An arginine projects from one of the helices of the target, a STAS/SEC14 domain-containing protein from a Gemmatimonadaceae bacterium. The site around it combines a helical face with neighboring strands, and the binder is a nanobody (VHH). All structures and binding effects described here are predicted by computation; none is measured.

Target sequence, possibly one domain of the protein: MAVEIEIRDDVLCVTLTGTITKVDMLRIGNTVSSIEGSMALAPPRISDFSASQRMEVGFEEMMALAEHRRRSNLANPVRSAMVVSNPLQRGMARMFQTLNDHPLVTIQIFDDREKALAWLREPRAE

Starting nanobody: QVQLVESGGGLVQAGGSLRLSCAASGNISSMYVIGWYRQTPGSQRELVATILIRRSSSAGNTNYVDSVKGRFTISGDNAKNTVYLQMSSLKPEDTAVYYCNLFNIRTRRGGENDYWGQGTQVTVSS

Computed backbone of the complex, before any changes:
């Protein structure tokens, strides 16, 4: 099992461990989309990749996930924090961040989970 | 601790219909996603459809892959802990083993949260 999804303190928490496959990425995209569609307001999200060991996905899979996200009908602005611990994870996170062009989604990358959570809790300045 | 029992597969002529069932039992959380995936020999499992289930509400948000939109319908029966995939206008390319997946969305940590059925064969003849 490489993916855990949890709603905790009104934050949608995604944790990735072990080897991450194409099926895992599809599950994340569809599950997050379903949760957001079931709520009046889409929650902020934290995606923690820091414990993942291996990614069996590449640019094509990341593009597909970004395209799926682009088609989301969000009612509110959403902050999406990505937590990484090494250069490979950071590179993949930057690739997804660069591919994201959804006007209501803001992605930031962190190397510390508590800093990510603090950012998600900040009052919106803009 | 969660068991999934699939049924409803079989042989059908192109243009025909089948209804797959996935009955879930065991320790199921108050929020979970049931998905139907399919696989042909030599390929990775492909997502077909998902439905988000929340114990405190009616059947939830659904998602479909583009190739089955308008032909397949996923629905749930919370009283029976059962999810259905109604497949219509079947094509030979829909031939595959269909798998039910249940993914628990947790509000607290514990145990395995990803369960797969054993699969049911769907064969569409031309």
């Amino acid at each position: 099992m490489a993916v855990e999804i949890e709603i905790r303190d009104d934050v949608l928490c995604v944790t990735l461990t072990g080897t991450i496959t194409k099926v895992d990425m599809l599950r994340i995209g569809n599950t997050v989309s379903s949760i957001e569609g079931s709520m009046a307001l889409a929650p902020p999200r934290i995606s923690d990749f820091s414990a993942s060991q291996r990614m069996e996905v590449g640019f094509e899979e990341m593009m597909a996930l970004a395209e799926h996200r682009r088609r989301s009908n969000l009612a509110n602005p959403v902050r999406s924090a990505m937590v990484v611990s090494n250069p490979l994870q950071r590179g993949m996170a930057r690739m997804f961040q660069t591919l994201n062009d959804h006007p209501l989604v803001t992605i930031q990358i962190f190397d510390d989970r508590e800093k990510a959570l603090a950012w998600l809790r900040e009052p919106r300045a803009e | 601790q969660v068991q999934l029992v699939e049924s409803g597969g079989g042989l059908v002529q192109a243009g025909g219909s089948l209804r797959l069932s996935c009955a879930a039992s065991g320790n199921i959380s108050s929020m979970y996603v049931i998905g139907w995936y399919r696989q042909t020999p030599g390929s990775q499992r492909e997502l077909v459809a998902t439905i988000l289930i929340r114990r405190s509400s009616s059947a939830g948000n659904t998602n479909y892959v583009d190739s089955v939109k308008g032909r397949f319908t996923i629905s749930g029966d919370n009283a029976k802990n059962t999810v259905y995939l109604q497949m219509s206008s079947l094509k030979p390319e829909d031939t595959a083993v269909y798998y039910c997946n249940l993914f628990n969305i947790r509000t607290r940590r514990g145990g395995e949260n990803d369960y797969w059925g054993q699969g049911t064969q769907v064969t569409v003849s031309s």

Numbering runs sequentially along each chain, without an antibody numbering scheme. The arginine is target R27, which initially forms a salt bridge with binder D114. The nanobody's CDR3 lies along the target strand around I5, while CDR2 meets the helical residues S34, I35 and S38. Each candidate is built on and compared with the template, the best design so far, and all substitutions are in the binder.

V33→D is likely a large improvement. In CDR1, valine simply rests against target T31. Aspartate keeps that contact and adds hydrogen bonds to target N30 and T31, while binder N63 also gains a hydrogen bond to N30. This polar stretch of helix seems better served by a side chain that can accept hydrogen bonds. The candidate becomes the template.

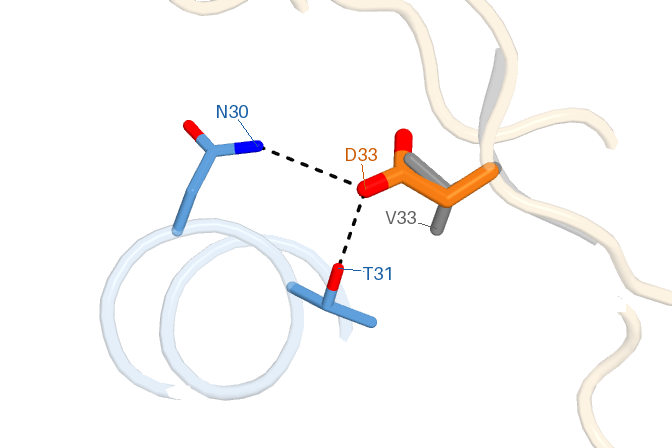
V33→D beside target N30 and T31, with the old side chain gray, the new one orange and target residues blue. Each close-up shows one of several predicted models, with close polar atoms joined by dashes; the description keeps to bonds found in a majority of the models.

Following F103→L, the complex shows improved predicted binding. The CDR3 phenylalanine spreads over target V3, E4, I5 and R27, whereas leucine touches only R27. Binder D33 gives up target N30 and gains a salt bridge and a backbone hydrogen bond with R27, and framework Y37 also hydrogen-bonds to the arginine. The smaller side chain plausibly lets R27 reach these partners, outweighing some lost framework packing. L103 is carried forward.

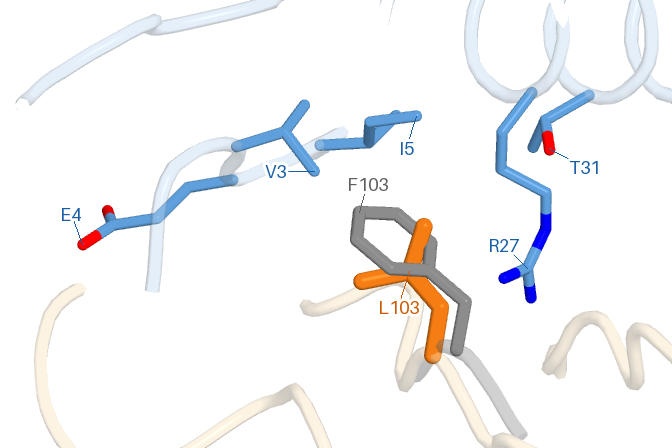
F103→L with target V3, E4, I5, R27 and T31.

The predicted outcome for N104→V + R109→P, relative to the template, is a gain. Both lie in CDR3. Position 104 only grazes target I5 before and after. R109 holds its positive charge close to target R8, and proline removes that pairing, just brushing E4, E6 and R8. Binder N101 gains a backbone hydrogen bond with target R27, L103 reaches target T31, and N113 bonds to the backbone of target V3. Relieved repulsion or a stiffer loop could contribute, but neither substitution can be credited alone. Both enter the template.

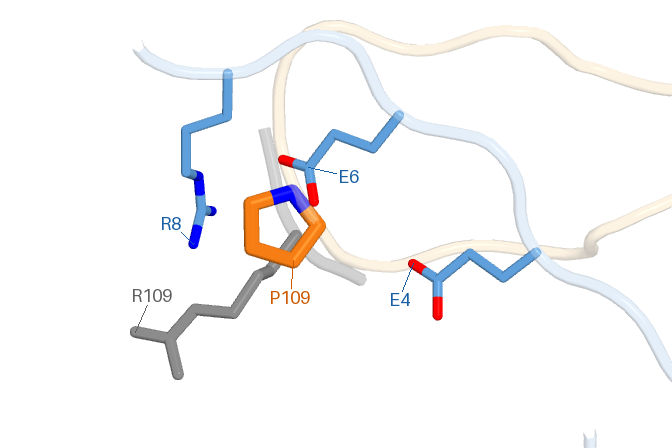
R109→P with target E4, E6 and R8.

G35→S + R106→Q: probably a much worse binder. In the template, CDR1 G35 sits at the edge of contact with target R27. CDR3 R106 forms a salt bridge with target E4, lies against E6, and pairs its backbone with those of I5 and I7. The candidate has no reliable binding pose, so its contacts cannot be read. Added bulk near R27 and the lost charge are both possible causes, and the pair is dropped.

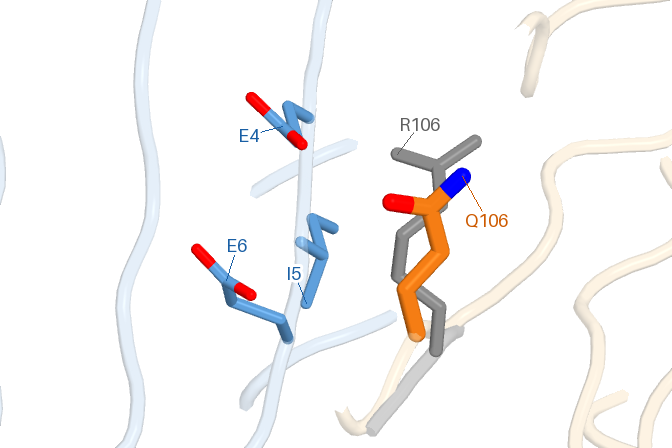
R106→Q with target E4, I5 and E6.

P109→Y is likely a setback. Proline lightly touches target E4, E6 and R8, while tyrosine finds no stable contact. Binder L103 also leaves target R27 and T31, and N101 loses its backbone hydrogen bond with R27. Proline may help by restricting the shape of CDR3, which an aromatic ring would not do. P109 stays.

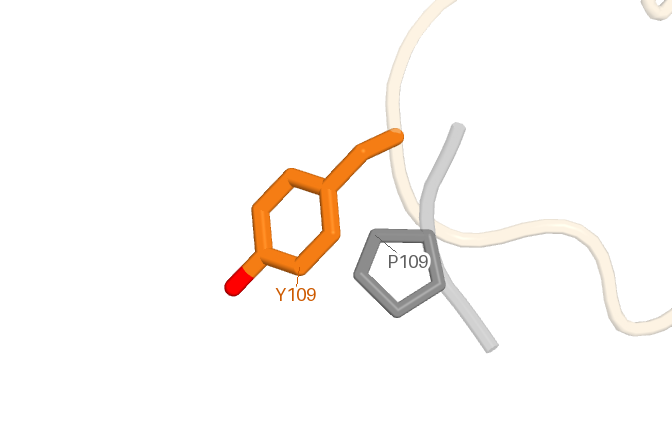
P109→Y, with the old binder laid onto the new pose and no target residue close enough to be drawn.

Following L52→Y, modelled binding is essentially unchanged. The CDR2 leucine sits against target S34 and I35, and tyrosine covers the same residues while extending to S38. There appears to be room for a larger side chain, but the extra reach brings no clear benefit. The template keeps leucine.

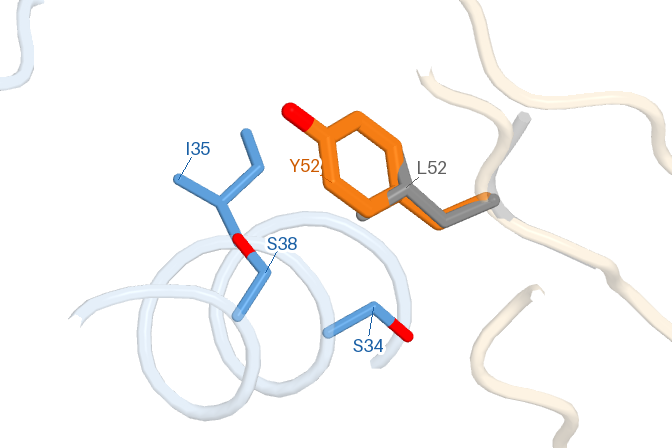
L52→Y with target S34, I35 and S38.

Against the template, the computed outcome for G35→P is a large loss. Glycine barely reaches target R27, and with proline the nanobody cannot be placed with confidence. Proline adds bulk, removes a backbone hydrogen-bond donor and restricts the chain, so it could either crowd the arginine or distort the nanobody locally. It is not kept.

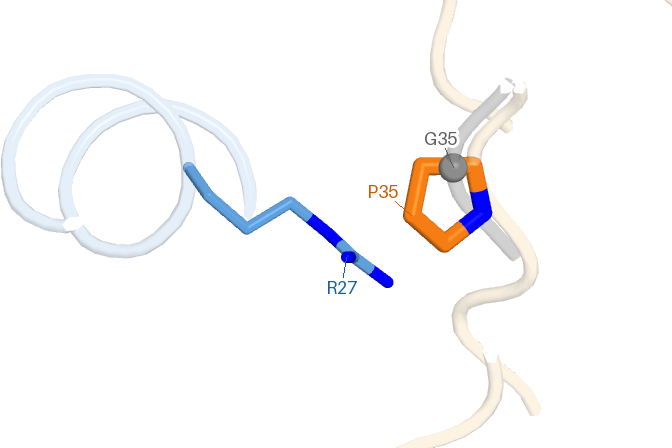
G35→P, with the variant laid onto the earlier design's pose beside target R27.

D114→E: probably a neutral change. In the template, this CDR3 aspartate touches target M1 and hydrogen-bonds to its backbone, whereas the longer glutamate only skims it. Also lost are the backbone hydrogen bond between binder N101 and target R27, the contact of binder L103 with target T31, and the bond from binder N113 to the backbone of target V3. These interactions therefore seem dispensable, at least in this candidate. D114 remains.

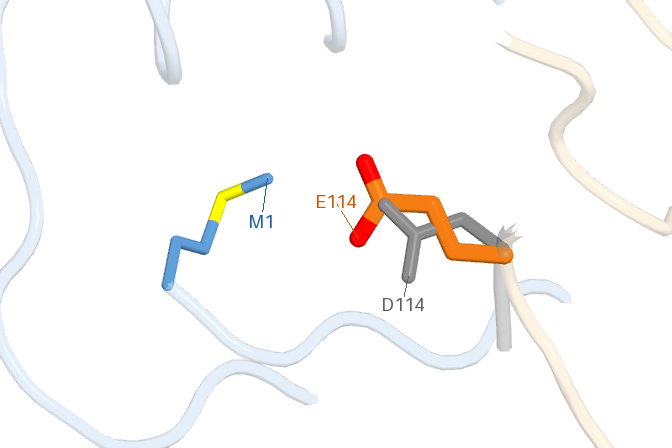
D114→E with target M1.

G35→I is likely a severe setback. Isoleucine presses directly on target R27, but binder D33 loses its salt bridge and backbone hydrogen bond with that arginine, and binder Y37 loses its hydrogen bond. R27 instead pairs with binder D114, as in the starting design. The side chain appears to occupy space the arginine needs, and new framework contacts with target N30 and S38 do not compensate. The template is unchanged.

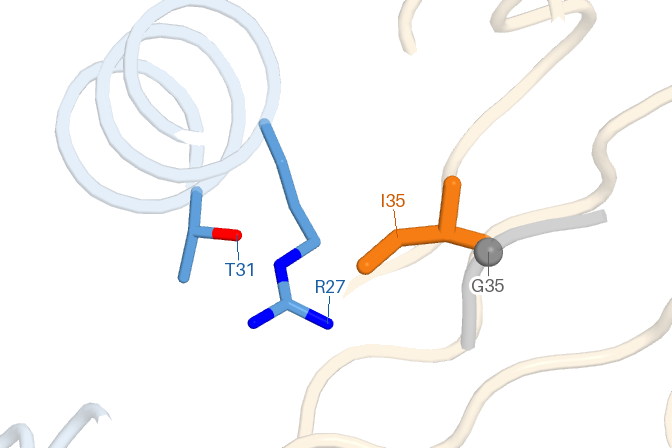
G35→I with target R27 and T31.

Following G35→V, predicted binding is strongly impaired. Valine also makes firmer contact with target R27 than glycine does. The backbone hydrogen bonds linking binder D33 and N101 to R27 disappear, and framework L47 leaves target L26. Even with the D33 salt bridge spared, a small branched side chain seems too much here. Glycine, which has no side chain to accommodate, stays.

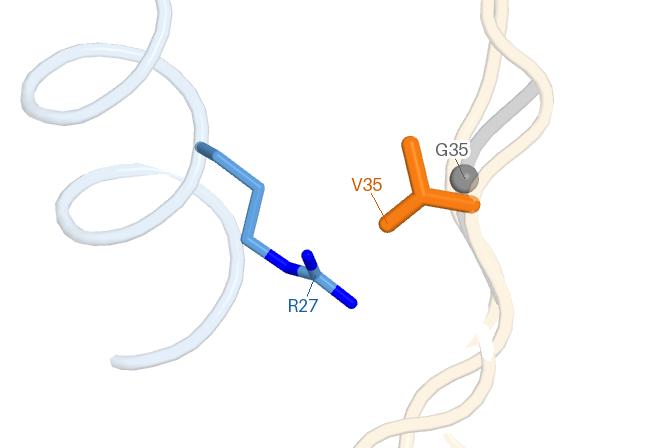
G35→V with target R27.

For R106→N, the expected outcome relative to the template is a loss. Asparagine preserves the backbone pairing with target I5 and the contact with E6, and still hydrogen-bonds to the backbone of I7. The salt bridge with target E4 is gone, and binder L103 shifts from target R27 and T31 toward V3. A short, neutral side chain is probably a poor substitute for arginine beside these glutamates. R106 is retained.

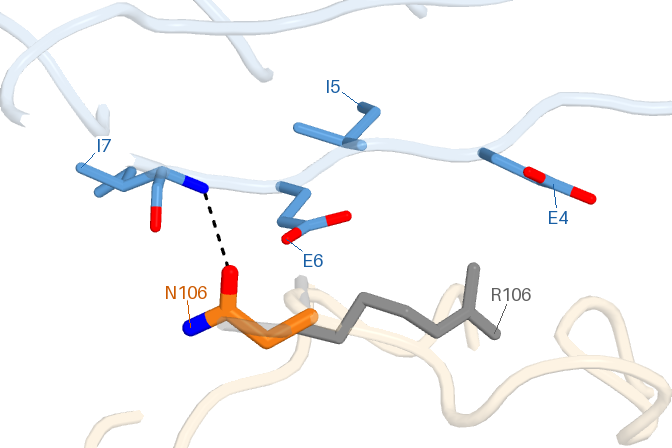
R106→N with target E4, I5, E6 and I7.

L103→Y: probably a much worse binder. The template's leucine fits among target I5, R27 and T31, where strand and helix meet. With tyrosine, no dependable pose emerges. The rigid ring and its hydroxyl may be too large for this space, though there are no contacts to confirm it. The candidate is set aside.

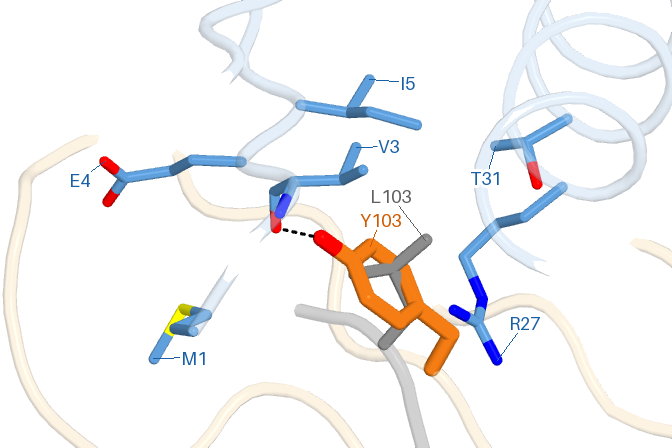
L103→Y with target M1, V3, E4, I5, R27 and T31.

L103→F is likely a major setback. The restored phenylalanine lies over target V3, E4 and I5, giving up leucine's contacts with R27 and T31. Binder D33 and Y37 lose their polar bonds to R27, and new hydrogen bonds from binder T50 and N63 to target N30 do not make up for them. This mirrors the earlier F103→L result and supports the inference that an aromatic ring here keeps R27 from its partners. Leucine stays.

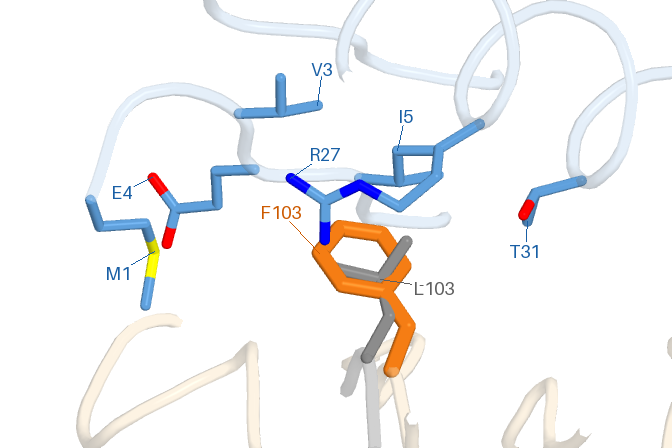
L103→F with target M1, V3, E4, I5, R27 and T31.

Following T107→I, the complex shows weaker predicted binding. The CDR3 threonine only brushes target E6 and I7, and isoleucine only I7. Binder L103 gains target V3 but loses T31, and N101 loses its backbone hydrogen bond with target R27. Both losses also occur with the neutral D114→E, so the contacts do not readily explain this result. T107 is kept.

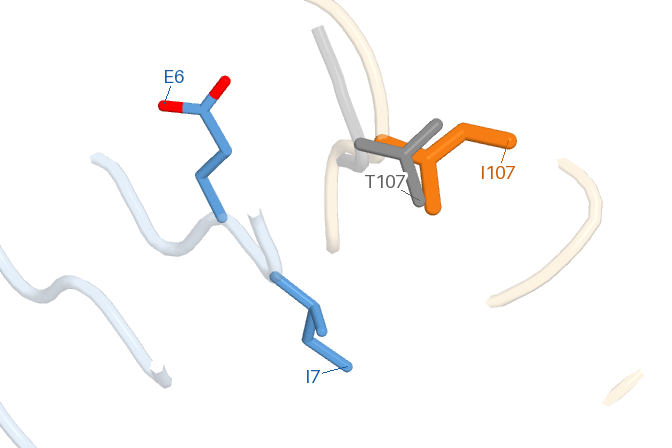
T107→I with target E6 and I7.

Compared with the template, the modelled outcome for L52→A is a large loss. Leucine covers target S34 and I35, and shortening it to alanine leaves no trustworthy pose. Since tyrosine is tolerated, this position appears to need enough nonpolar bulk to reach the helix, with some freedom in shape. L52 remains.

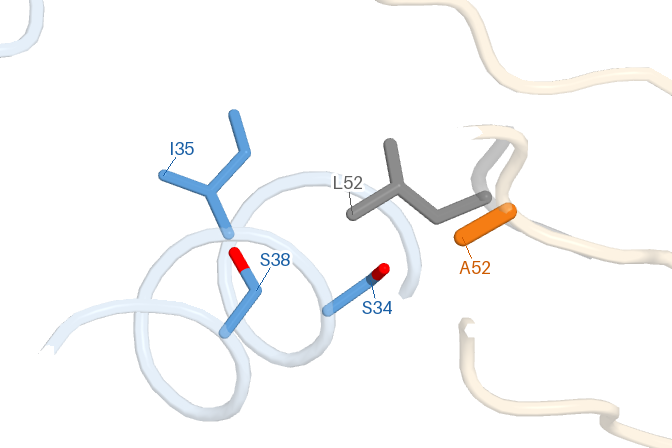
L52→A with target S34, I35 and S38.

R106→L: probably a much worse binder. Leucine keeps the backbone pairing with target I5 and I7 and lies against E4 and E6, but cannot form the salt bridge. Binder N101, L103 and N113 also lose contacts with target R27, T31 and V3, respectively. Backbone pairing alone is apparently insufficient. The larger penalty than with asparagine suggests that a nonpolar group suits this acidic surface even less than a neutral polar one. The template stands.

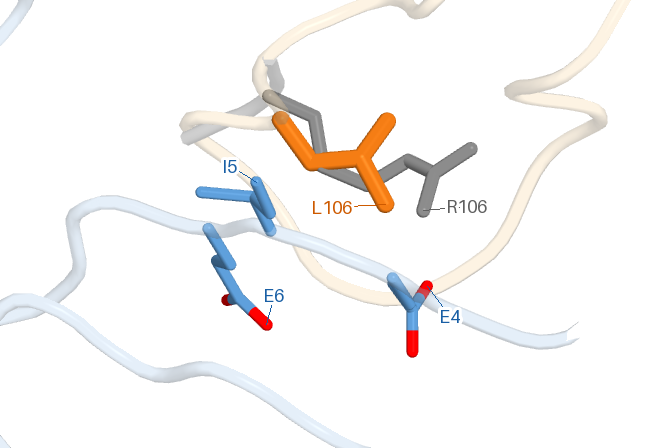
R106→L with target E4, I5 and E6.

The best design overall carries V33→D + F103→L + N104→V + R109→P. It is predicted to bind far better than the starting nanobody, and its interface is modelled with confidence.

Final sequence: QVQLVESGGGLVQAGGSLRLSCAASGNISSMYDIGWYRQTPGSQRELVATILIRRSSSAGNTNYVDSVKGRFTISGDNAKNTVYLQMSSLKPEDTAVYYCNLLVIRTRPGGENDYWGQGTQVTVSS

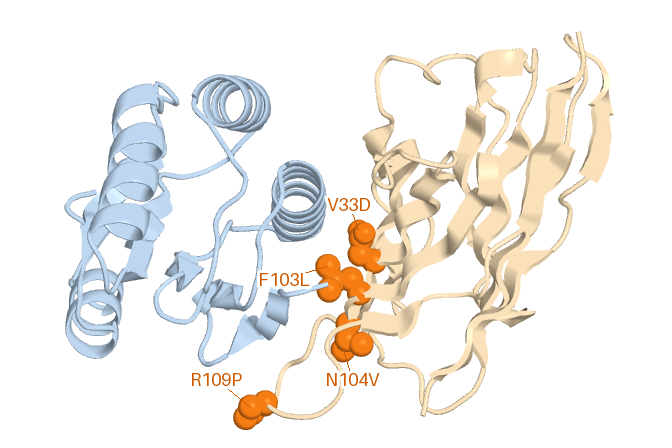
The final complex, with the target pale blue, the binder pale orange and side chains that differ from the start shown as orange spheres.

The predictions favor a binder that makes room for target R27 and surrounds it with polar partners. Aspartate at binder position 33 supplies the opposite charge and also hydrogen-bonds to target T31, while binder Y37 and N101 add hydrogen bonds to the arginine. Glycine at 35 leaves space, and leucine at 103 fits among target I5, R27 and T31. Farther along the helical face, position 52 needs a sizable side chain, leucine or tyrosine, against target S34 and I35.

On the strand, the models favor backbone pairing with target I5 and I7 together with arginine at 106 for target E4, supported by binder I105 against the target's isoleucines. Threonine is preferred to isoleucine at 107. Valine at 104 and proline at 109 are favored as a pair, and position 114 accepts either acidic residue. The predictions argue against bulk or proline at 35, aromatic rings at 103, truncation at 52, loss of the positive charge at 106, and tyrosine in place of proline at 109.